# Substitutions in a nanobody designed against an Aerococcus DUF4065 protein

The target, a DUF4065 domain-containing protein from Aerococcus, is modeled with this sequence: MSMEEFASHVLSRAYKKEINITNLQLQKVMYYALKESVLENPALENIAKEIYTEPFQVWRYGPVVPEIYSKFSGFGASSLPTILYKEYDEYKDFNPKIDYLLEQNPFDLVNRSHQEDFWQKNPLNTNYSLEDVING

The starting binder is a nanobody (VHH), numbered sequentially along its chain: QVQLVETGGGLVQAGGSLRLSCAASGNIISIDSAGWFRQAPGKQRELVAAITDSGTTKYADSVKGRFTISRDNTKGSVYLQMNSLKPEDTAVYYCAALISVPGGPPDVYWGRGTQVTVSS

Structure prediction before any mutation:
């Protein structure tokens, strides 16, 4: 399991829902899908620990996984090539939150992340632990 | 290390044809989905055509009926036949594919691109 696979899973969900998704939106959907799924169903925390192979960092527009962000830097603010990606059965229990978050305005998600204590109290490029994602 | 290498680009007159080829080099298990993307100067990269491992295809509206994507699974190759070329098709063309490699999860790999120039 990995953050790269989780990103692929989110992109494949966007493709199936016929939703155009940008790099910024991908980062926020991954962040809140992990956070909200674990808060709603604590049994998912063990899976989330295995997914969390690359940390989110504090960035100006909220939490970002730098390695995943850099993979899509060539697209700028354009829609990502979701048709190339696939979903993974082991992530299906995150689908309710992923599907909901894909419908949200990404700037609302950015604004929400700016209200979280961890983002407010830490300098740019500080890593989130998974505990910081769930409870910060 | 896996690399995608595009060939077949070049200069062609409007109304002409080109065939782009994309081959994976390195130690791979399989190619799942693949696609061709293009980027003209000052523009964002855009999808041209995609093909899944089951053979389902998708095309940009601007190329439907003129371009055909295909694949040869035995060679691990992906092709783009471009007919009735227009000056608006001028761009760098990139191959991308979801590739399974030994000892890791599948990931998307990108080629370095090949220039296609269509003169009037």
């Amino acid at each position: 399991m990995s953050m790269e696979e989780f990103a692929s899973h989110v992109l494949s969900r966007a493709y199936k829902k016929e939703i155009n998704i940008t790099n910024l939106q991908l980062q926020k959907v991954m962040y809140y899908a992990l956070k909200e799924s674990v808060l709603e169903n604590p049994a998912l925390e063990n899976i989330a620990k295995e997914i969390y192979t690359e940390p989110f960092q504090v960035w100006r527009y909220g939490p970002v996984v730098p390695e995943i962000y850099s993979k899509f830097s060539g697209f700028g603010a354009s829609s990502l090539p979701t048709i190339l990606y696939k979903e993974y059965d082991e992530y299906k229990d995150f689908n309710p939150k992923i599907d909901y978050l894909l419908e949200q305005n990404p700037f609302d998600l950015v604004n929400r992340s700016h209200q979280e204590d961890f983002w407010q109290k830490n300098p740019l490029n500080t890593n989130y632990s998974l505990e910081d994602v769930i409870n910060g | 290390q896996v690399q995608l290498v595009e060939t077949g680009g070049g200069l062609v007159q409007a109304g002409g044809s080109l065939r782009l080829s994309c081959a994976a080099s390195g130690n791979i298990i399989s190619i799942d989905s693949a696609g061709w993307f293009r980027q003209a100067p000052g523009k964002q990269r855009e999808l041209v055509a995609a093909i899944t491992d089951s053979g389902t295809t998708k095309y940009a509206d601007s190329v439907k009926g003129r371009f055909t994507i295909s694949r040869d699974n035995t060679k691990g190759s992906v092709y783009l036949q471009m007919n009735s070329l227009k000056p608006e098709d001028t761009a760098v063309y990139y191959c991308a594919a979801l590739i399974s490699v030994p000892g890791g999860p599948p990931d998307v790999y990108w080629g370095r691109g090949t220039q296609v120039t269509v003169s009037s």

The site centers on target residues Phe75, Pro81, Ile83, Leu84 and Tyr85, a largely hydrophobic stretch of helix and loop met by the nanobody's framework and all its CDRs. Nearby, binder Asp32 forms a salt bridge with target Lys86, and binder Asp107 forms one with target Lys71.

All structures and binding outcomes here are computed predictions, not measurements. Each step makes one substitution in the reference, the best design up to that point.

## CDR3 and the neighboring CDR1

With asparagine in place of Asp107 in CDR3, the binder is predicted to bind about as well as the starting design. The neutral amide gives up the salt bridge to target Lys71 and finds no stable partner, while binder Thr52 comes to rest against target Ile83. The bridge may be worth little, as is common for ion pairs exposed to water. The reference stays as it is.

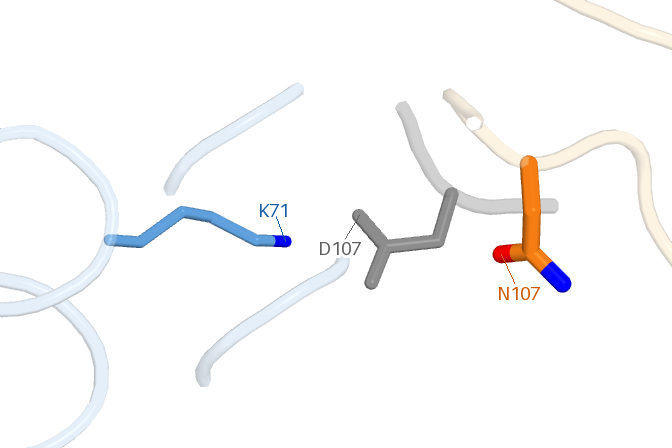
Asparagine in place of Asp107 near target Lys71, with the old side chain in gray, the new one in orange and target residues in blue. Throughout, dashed lines are the polar contacts of just the one model drawn; the discussion ignores those that don't recur across predictions.

The result for serine in place of Asp107 is essentially unchanged predicted binding. The smaller side chain also loses Lys71 and makes no lasting contact. Elsewhere, binder Gln44 meets target Phe75 and Gly76, and Thr52 again meets Ile83. This supports the inference that the negative charge is dispensable, but serine is not adopted.

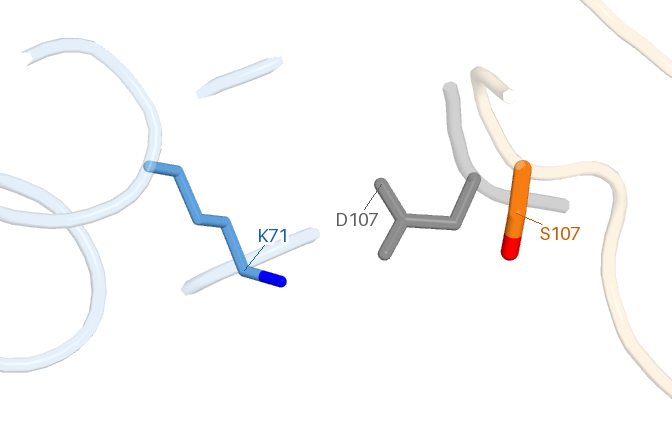
Serine in place of Asp107, shown with target Lys71.

For modeled binding, aspartate in place of Pro105 is of little consequence. The CDR3 proline lies against target Glu5, and aspartate keeps that contact while bringing a like charge close to it. The expected repulsion carries no evident cost, perhaps because water screens it. Proline remains.

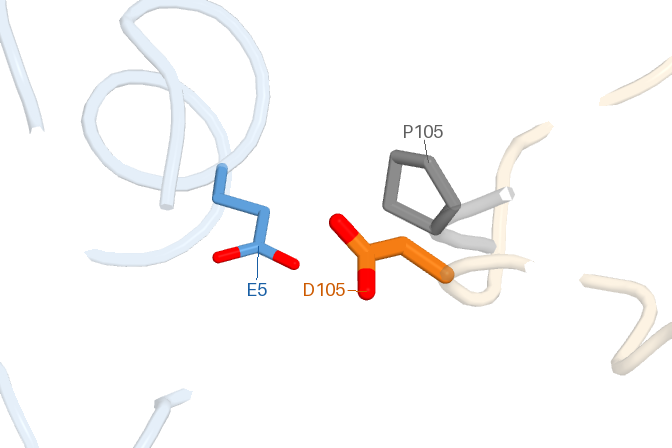
Aspartate in place of Pro105, shown with target Glu5.

Putting asparagine in place of Ala34 in CDR1 should make binding about the same. Both side chains only graze target Leu84, although binder Leu98 gains a contact with target Tyr85. The amide finds no hydrogen-bond partner on the target, and the substitution is not kept.

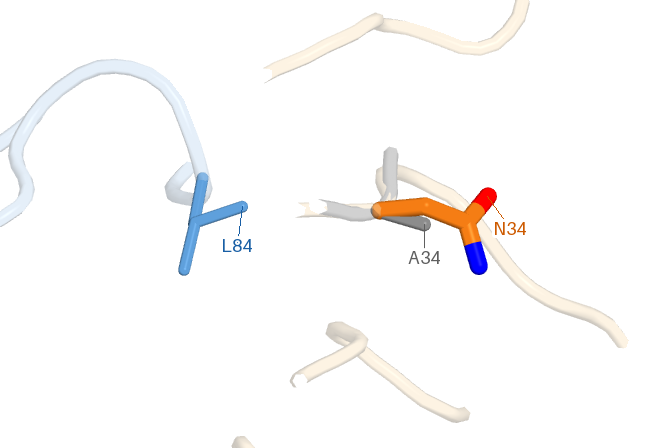
Asparagine in place of Ala34, shown with target Leu84.

Introducing isoleucine in place of Pro106 leaves the predicted grip on the target much as it was. This CDR3 proline brushes target Lys86 and Tyr88, whereas isoleucine sits firmly against Tyr88. A branched hydrocarbon suits an aromatic ring, but the added contact brings no clear gain, so the reference is unchanged.

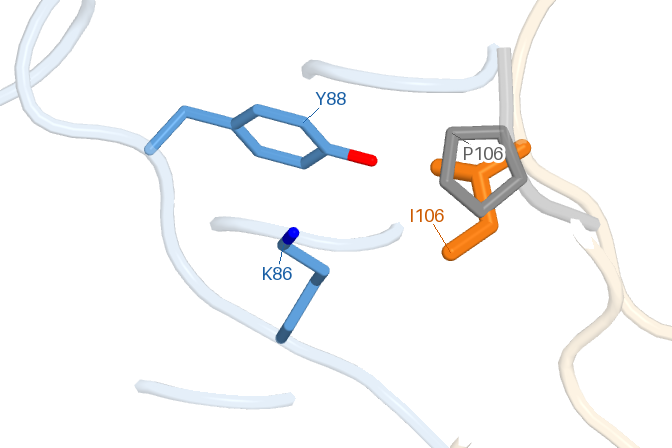
Isoleucine in place of Pro106, shown with target Lys86 and Tyr88.

With lysine in place of Pro106, the binder is expected to bind much as before. Like proline, lysine makes only glancing contact with Lys86 and Tyr88. A ring, a branched chain and a positive charge all fare alike here, suggesting that this side chain contributes little. Proline is retained.

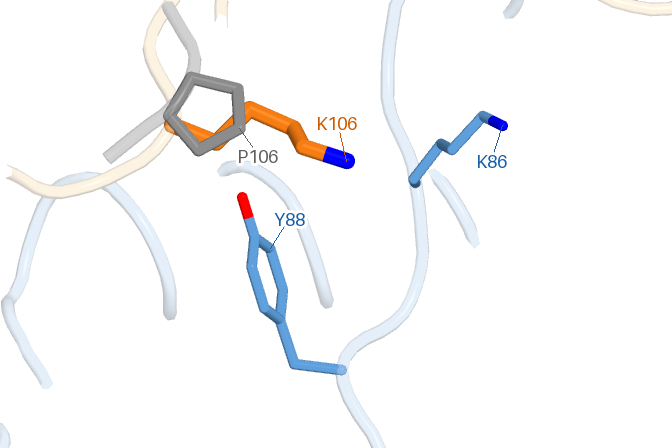
Lysine in place of Pro106, shown with target Lys86 and Tyr88.

For threonine in place of Ser100, the prediction is that binding is largely unaffected. Neither form of this CDR3 residue holds a contact with the target. In the framework, Gln44 meets target Phe75 and Gly76, and Arg45 forms a backbone-to-backbone hydrogen bond with target Gly74. These distant shifts yield no net benefit, and serine stays.

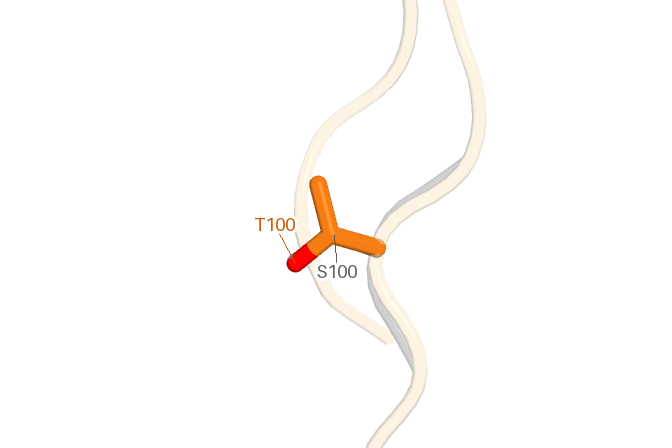
Threonine in place of Ser100, with no target residue close enough to be drawn.

Arginine in place of Gly104 is likewise neutral for predicted binding. Despite its length and charge, arginine engages the target no more than the CDR3 glycine does, and the only new contact is between binder Thr52 and target Ile83. The side chain probably points into solvent. The starting design remains the reference.

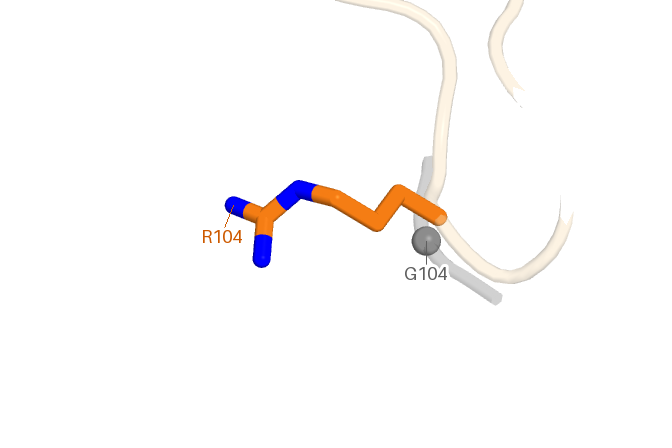
Arginine in place of Gly104, with no target residue near enough to appear.

## Positions facing target Leu84

Putting asparagine in place of Gly35 should make binding far weaker. The CDR1 glycine only skims target Leu84, and with asparagine the complex can no longer be modeled with confidence, so there are no reliable new contacts to compare. A plausible reading is that the missing side chain leaves room for Leu84, and that a polar amide crowds this hydrophobic spot. Glycine is kept.

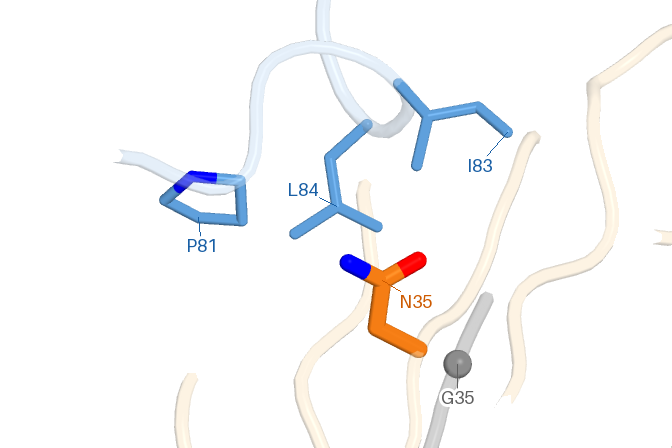
Asparagine in place of Gly35, shown with target Pro81, Ile83 and Leu84.

Introducing tyrosine in place of Ala96, at the base of CDR3, greatly loosens the predicted grip. Alanine makes only slight contact with Leu84, and the tyrosine variant has no dependable binding orientation. An aromatic ring might seem suited to this hydrophobic surface, but it probably does not fit. As at Gly35, light contact need not mean spare room. The substitution is discarded.

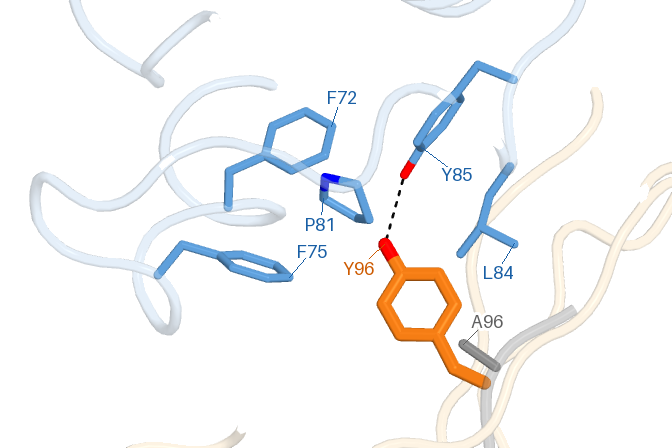
Tyrosine in place of Ala96, shown with target Phe72, Phe75, Pro81, Leu84 and Tyr85.

## CDR1 and CDR2 around target Ile83

With isoleucine in place of Ala50 in CDR2, the binder is predicted to bind less well. Alanine rests against target Ile83. Isoleucine keeps that contact and reaches Leu84 too, but binder Lys58 loses its own contact with Ile83. The added bulk may disturb a surface that already fits closely, and alanine stays.

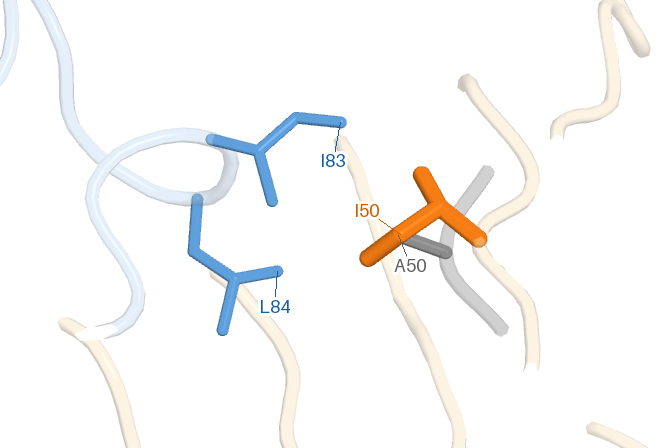
Isoleucine in place of Ala50, shown with target Ile83 and Leu84.

The result for asparagine in place of Ser33 is improved predicted binding. The CDR1 serine lies against target Leu84 and hydrogen-bonds to its backbone. Asparagine preserves the packing but bonds to the backbone of Ile83 instead. Its longer amide side chain may reach the exposed main chain with better geometry, though the change of partner alone does not explain the gain. This variant becomes the reference.

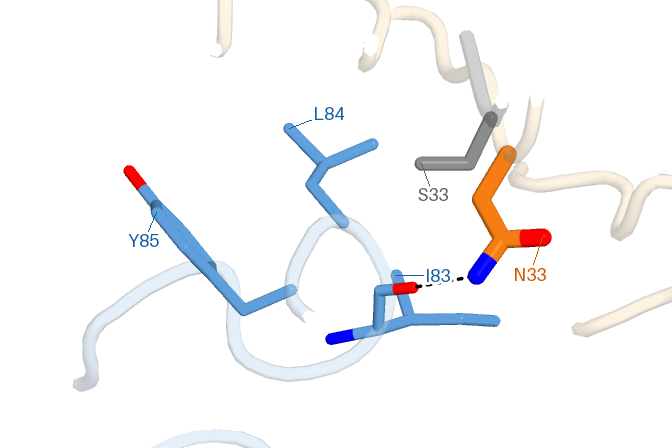
Asparagine in place of Ser33, shown with target Ile83, Leu84 and Tyr85.

For modeled binding, isoleucine in place of Thr52 is beneficial. In the reference, this CDR2 threonine has no stable contact with the target, whereas isoleucine nestles against Ile83. Binder Leu47 also meets Ile83, Pro105 meets target Glu4, and the Asn33 hydrogen bond moves from the Ile83 backbone to that of Leu84. Exchanging a hydroxyl for hydrocarbon probably buries more of Ile83, at a position with more room than Ala50 appears to have. Ile52 joins Asn33 in the reference.

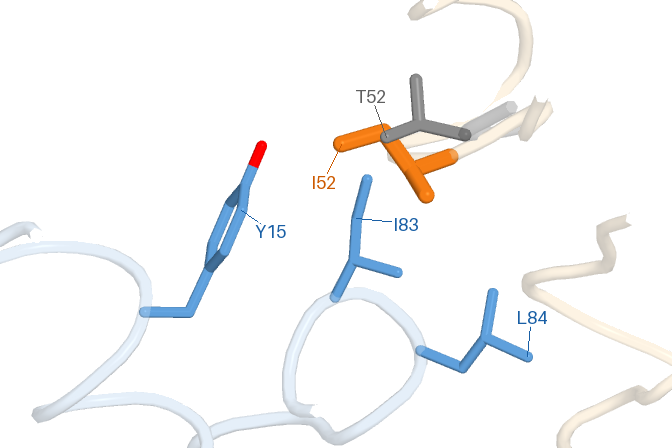
Isoleucine in place of Thr52, shown with target Tyr15, Ile83 and Leu84.

## The charged edges of the site

Putting glutamate in place of Asp32 in CDR1 should make binding weaker. Aspartate forms a salt bridge with target Lys86, while glutamate makes only marginal contact with it. The charge is the same, so the extra methylene probably carries the carboxylate out of position. Aspartate is retained.

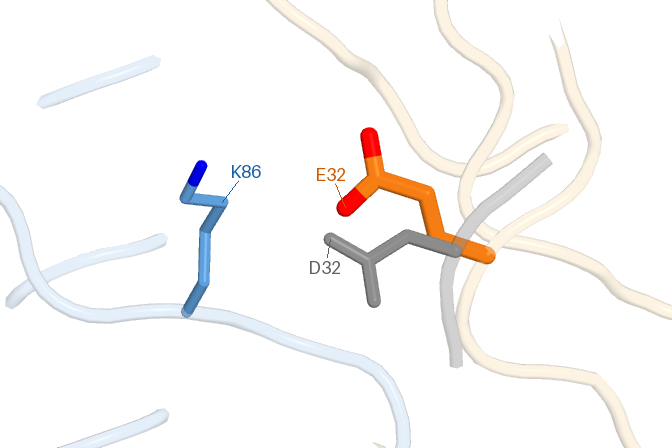
Glutamate in place of Asp32, shown with target Lys86.

Introducing lysine in place of Asp107 improves the predicted grip on the target. The salt bridge to target Lys71 gives way to one with target Glu4. Binder Asn33 regains its hydrogen bond to the Ile83 backbone, and Phe37 and Gln44 meet target Phe75, while the contacts of Leu47 with Ile83 and of Pro105 with Glu4 lapse. Asparagine and serine made little difference here in the starting design, so the gain more likely comes from a long, positive side chain reaching Glu4 than from removing aspartate. Lys107 is carried into the reference.

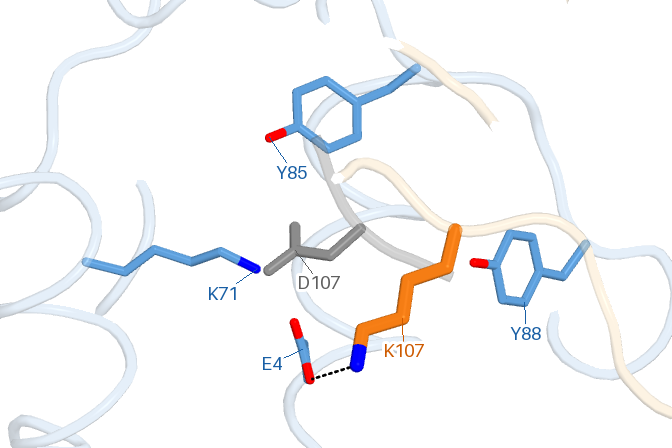
Lysine in place of Asp107, shown with target Glu4, Lys71, Tyr85 and Tyr88.

With tyrosine in place of Asp32, the binder is expected to bind far less well. Tyrosine holds no contact with the target, and the salt bridges to Lys86 from both position 32 and binder Asp53 disappear. Together with the glutamate result, this suggests that Lys86 needs a short, accurately placed carboxylate, and that the bulky neutral ring also unsettles the neighboring pairing. The substitution is rejected.

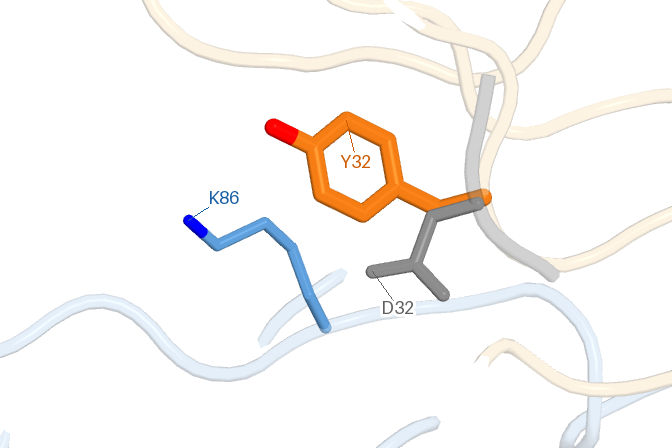
Tyrosine in place of Asp32, shown with target Lys86.

## The interface as a whole

The best design carries asparagine in place of Ser33, isoleucine in place of Thr52 and lysine in place of Asp107. Its interface is modeled with confidence, and it is predicted to bind far better than the starting design.

Its sequence is: QVQLVETGGGLVQAGGSLRLSCAASGNIISIDNAGWFRQAPGKQRELVAAIIDSGTTKYADSVKGRFTISRDNTKGSVYLQMNSLKPEDTAVYYCAALISVPGGPPKVYWGRGTQVTVSS

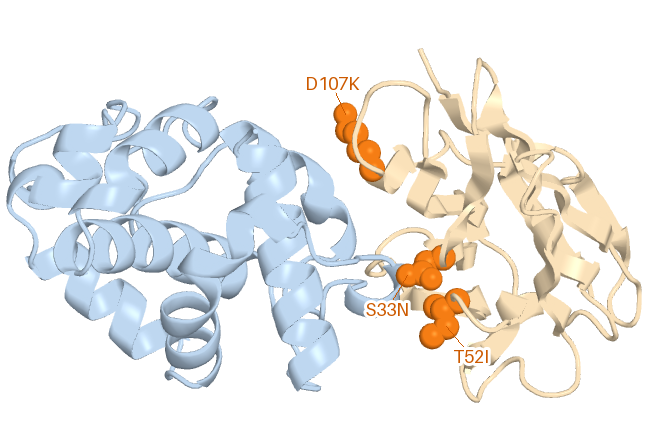
The whole final complex, with the target in pale blue, the binder in pale orange and the side chains that differ from the start as orange spheres.

The predictions favor a binder that covers the target's hydrophobic stretch closely without crowding it. Framework residues Phe37, Gln44, Arg45 and Trp110 lie over target Phe75, and Val108 meets target Leu84 and Tyr85, though none of these binder positions is varied here. Target Ile83 is best served by a branched hydrophobic side chain at binder position 52, alongside Lys58 and a small Ala50. An asparagine at binder position 33 suits the backbone of Ile83 and Leu84.

At the edges, the models favor aspartate at binder position 32, joined by Asp53, to hold target Lys86, and lysine at position 107 to reach target Glu4. The substitutions tried at binder positions 34, 100, 104, 105 and 106 offer little predicted gain. The changes to avoid are added bulk at Gly35, Ala96 or Ala50, and lengthening or replacing the acidic side chain of Asp32.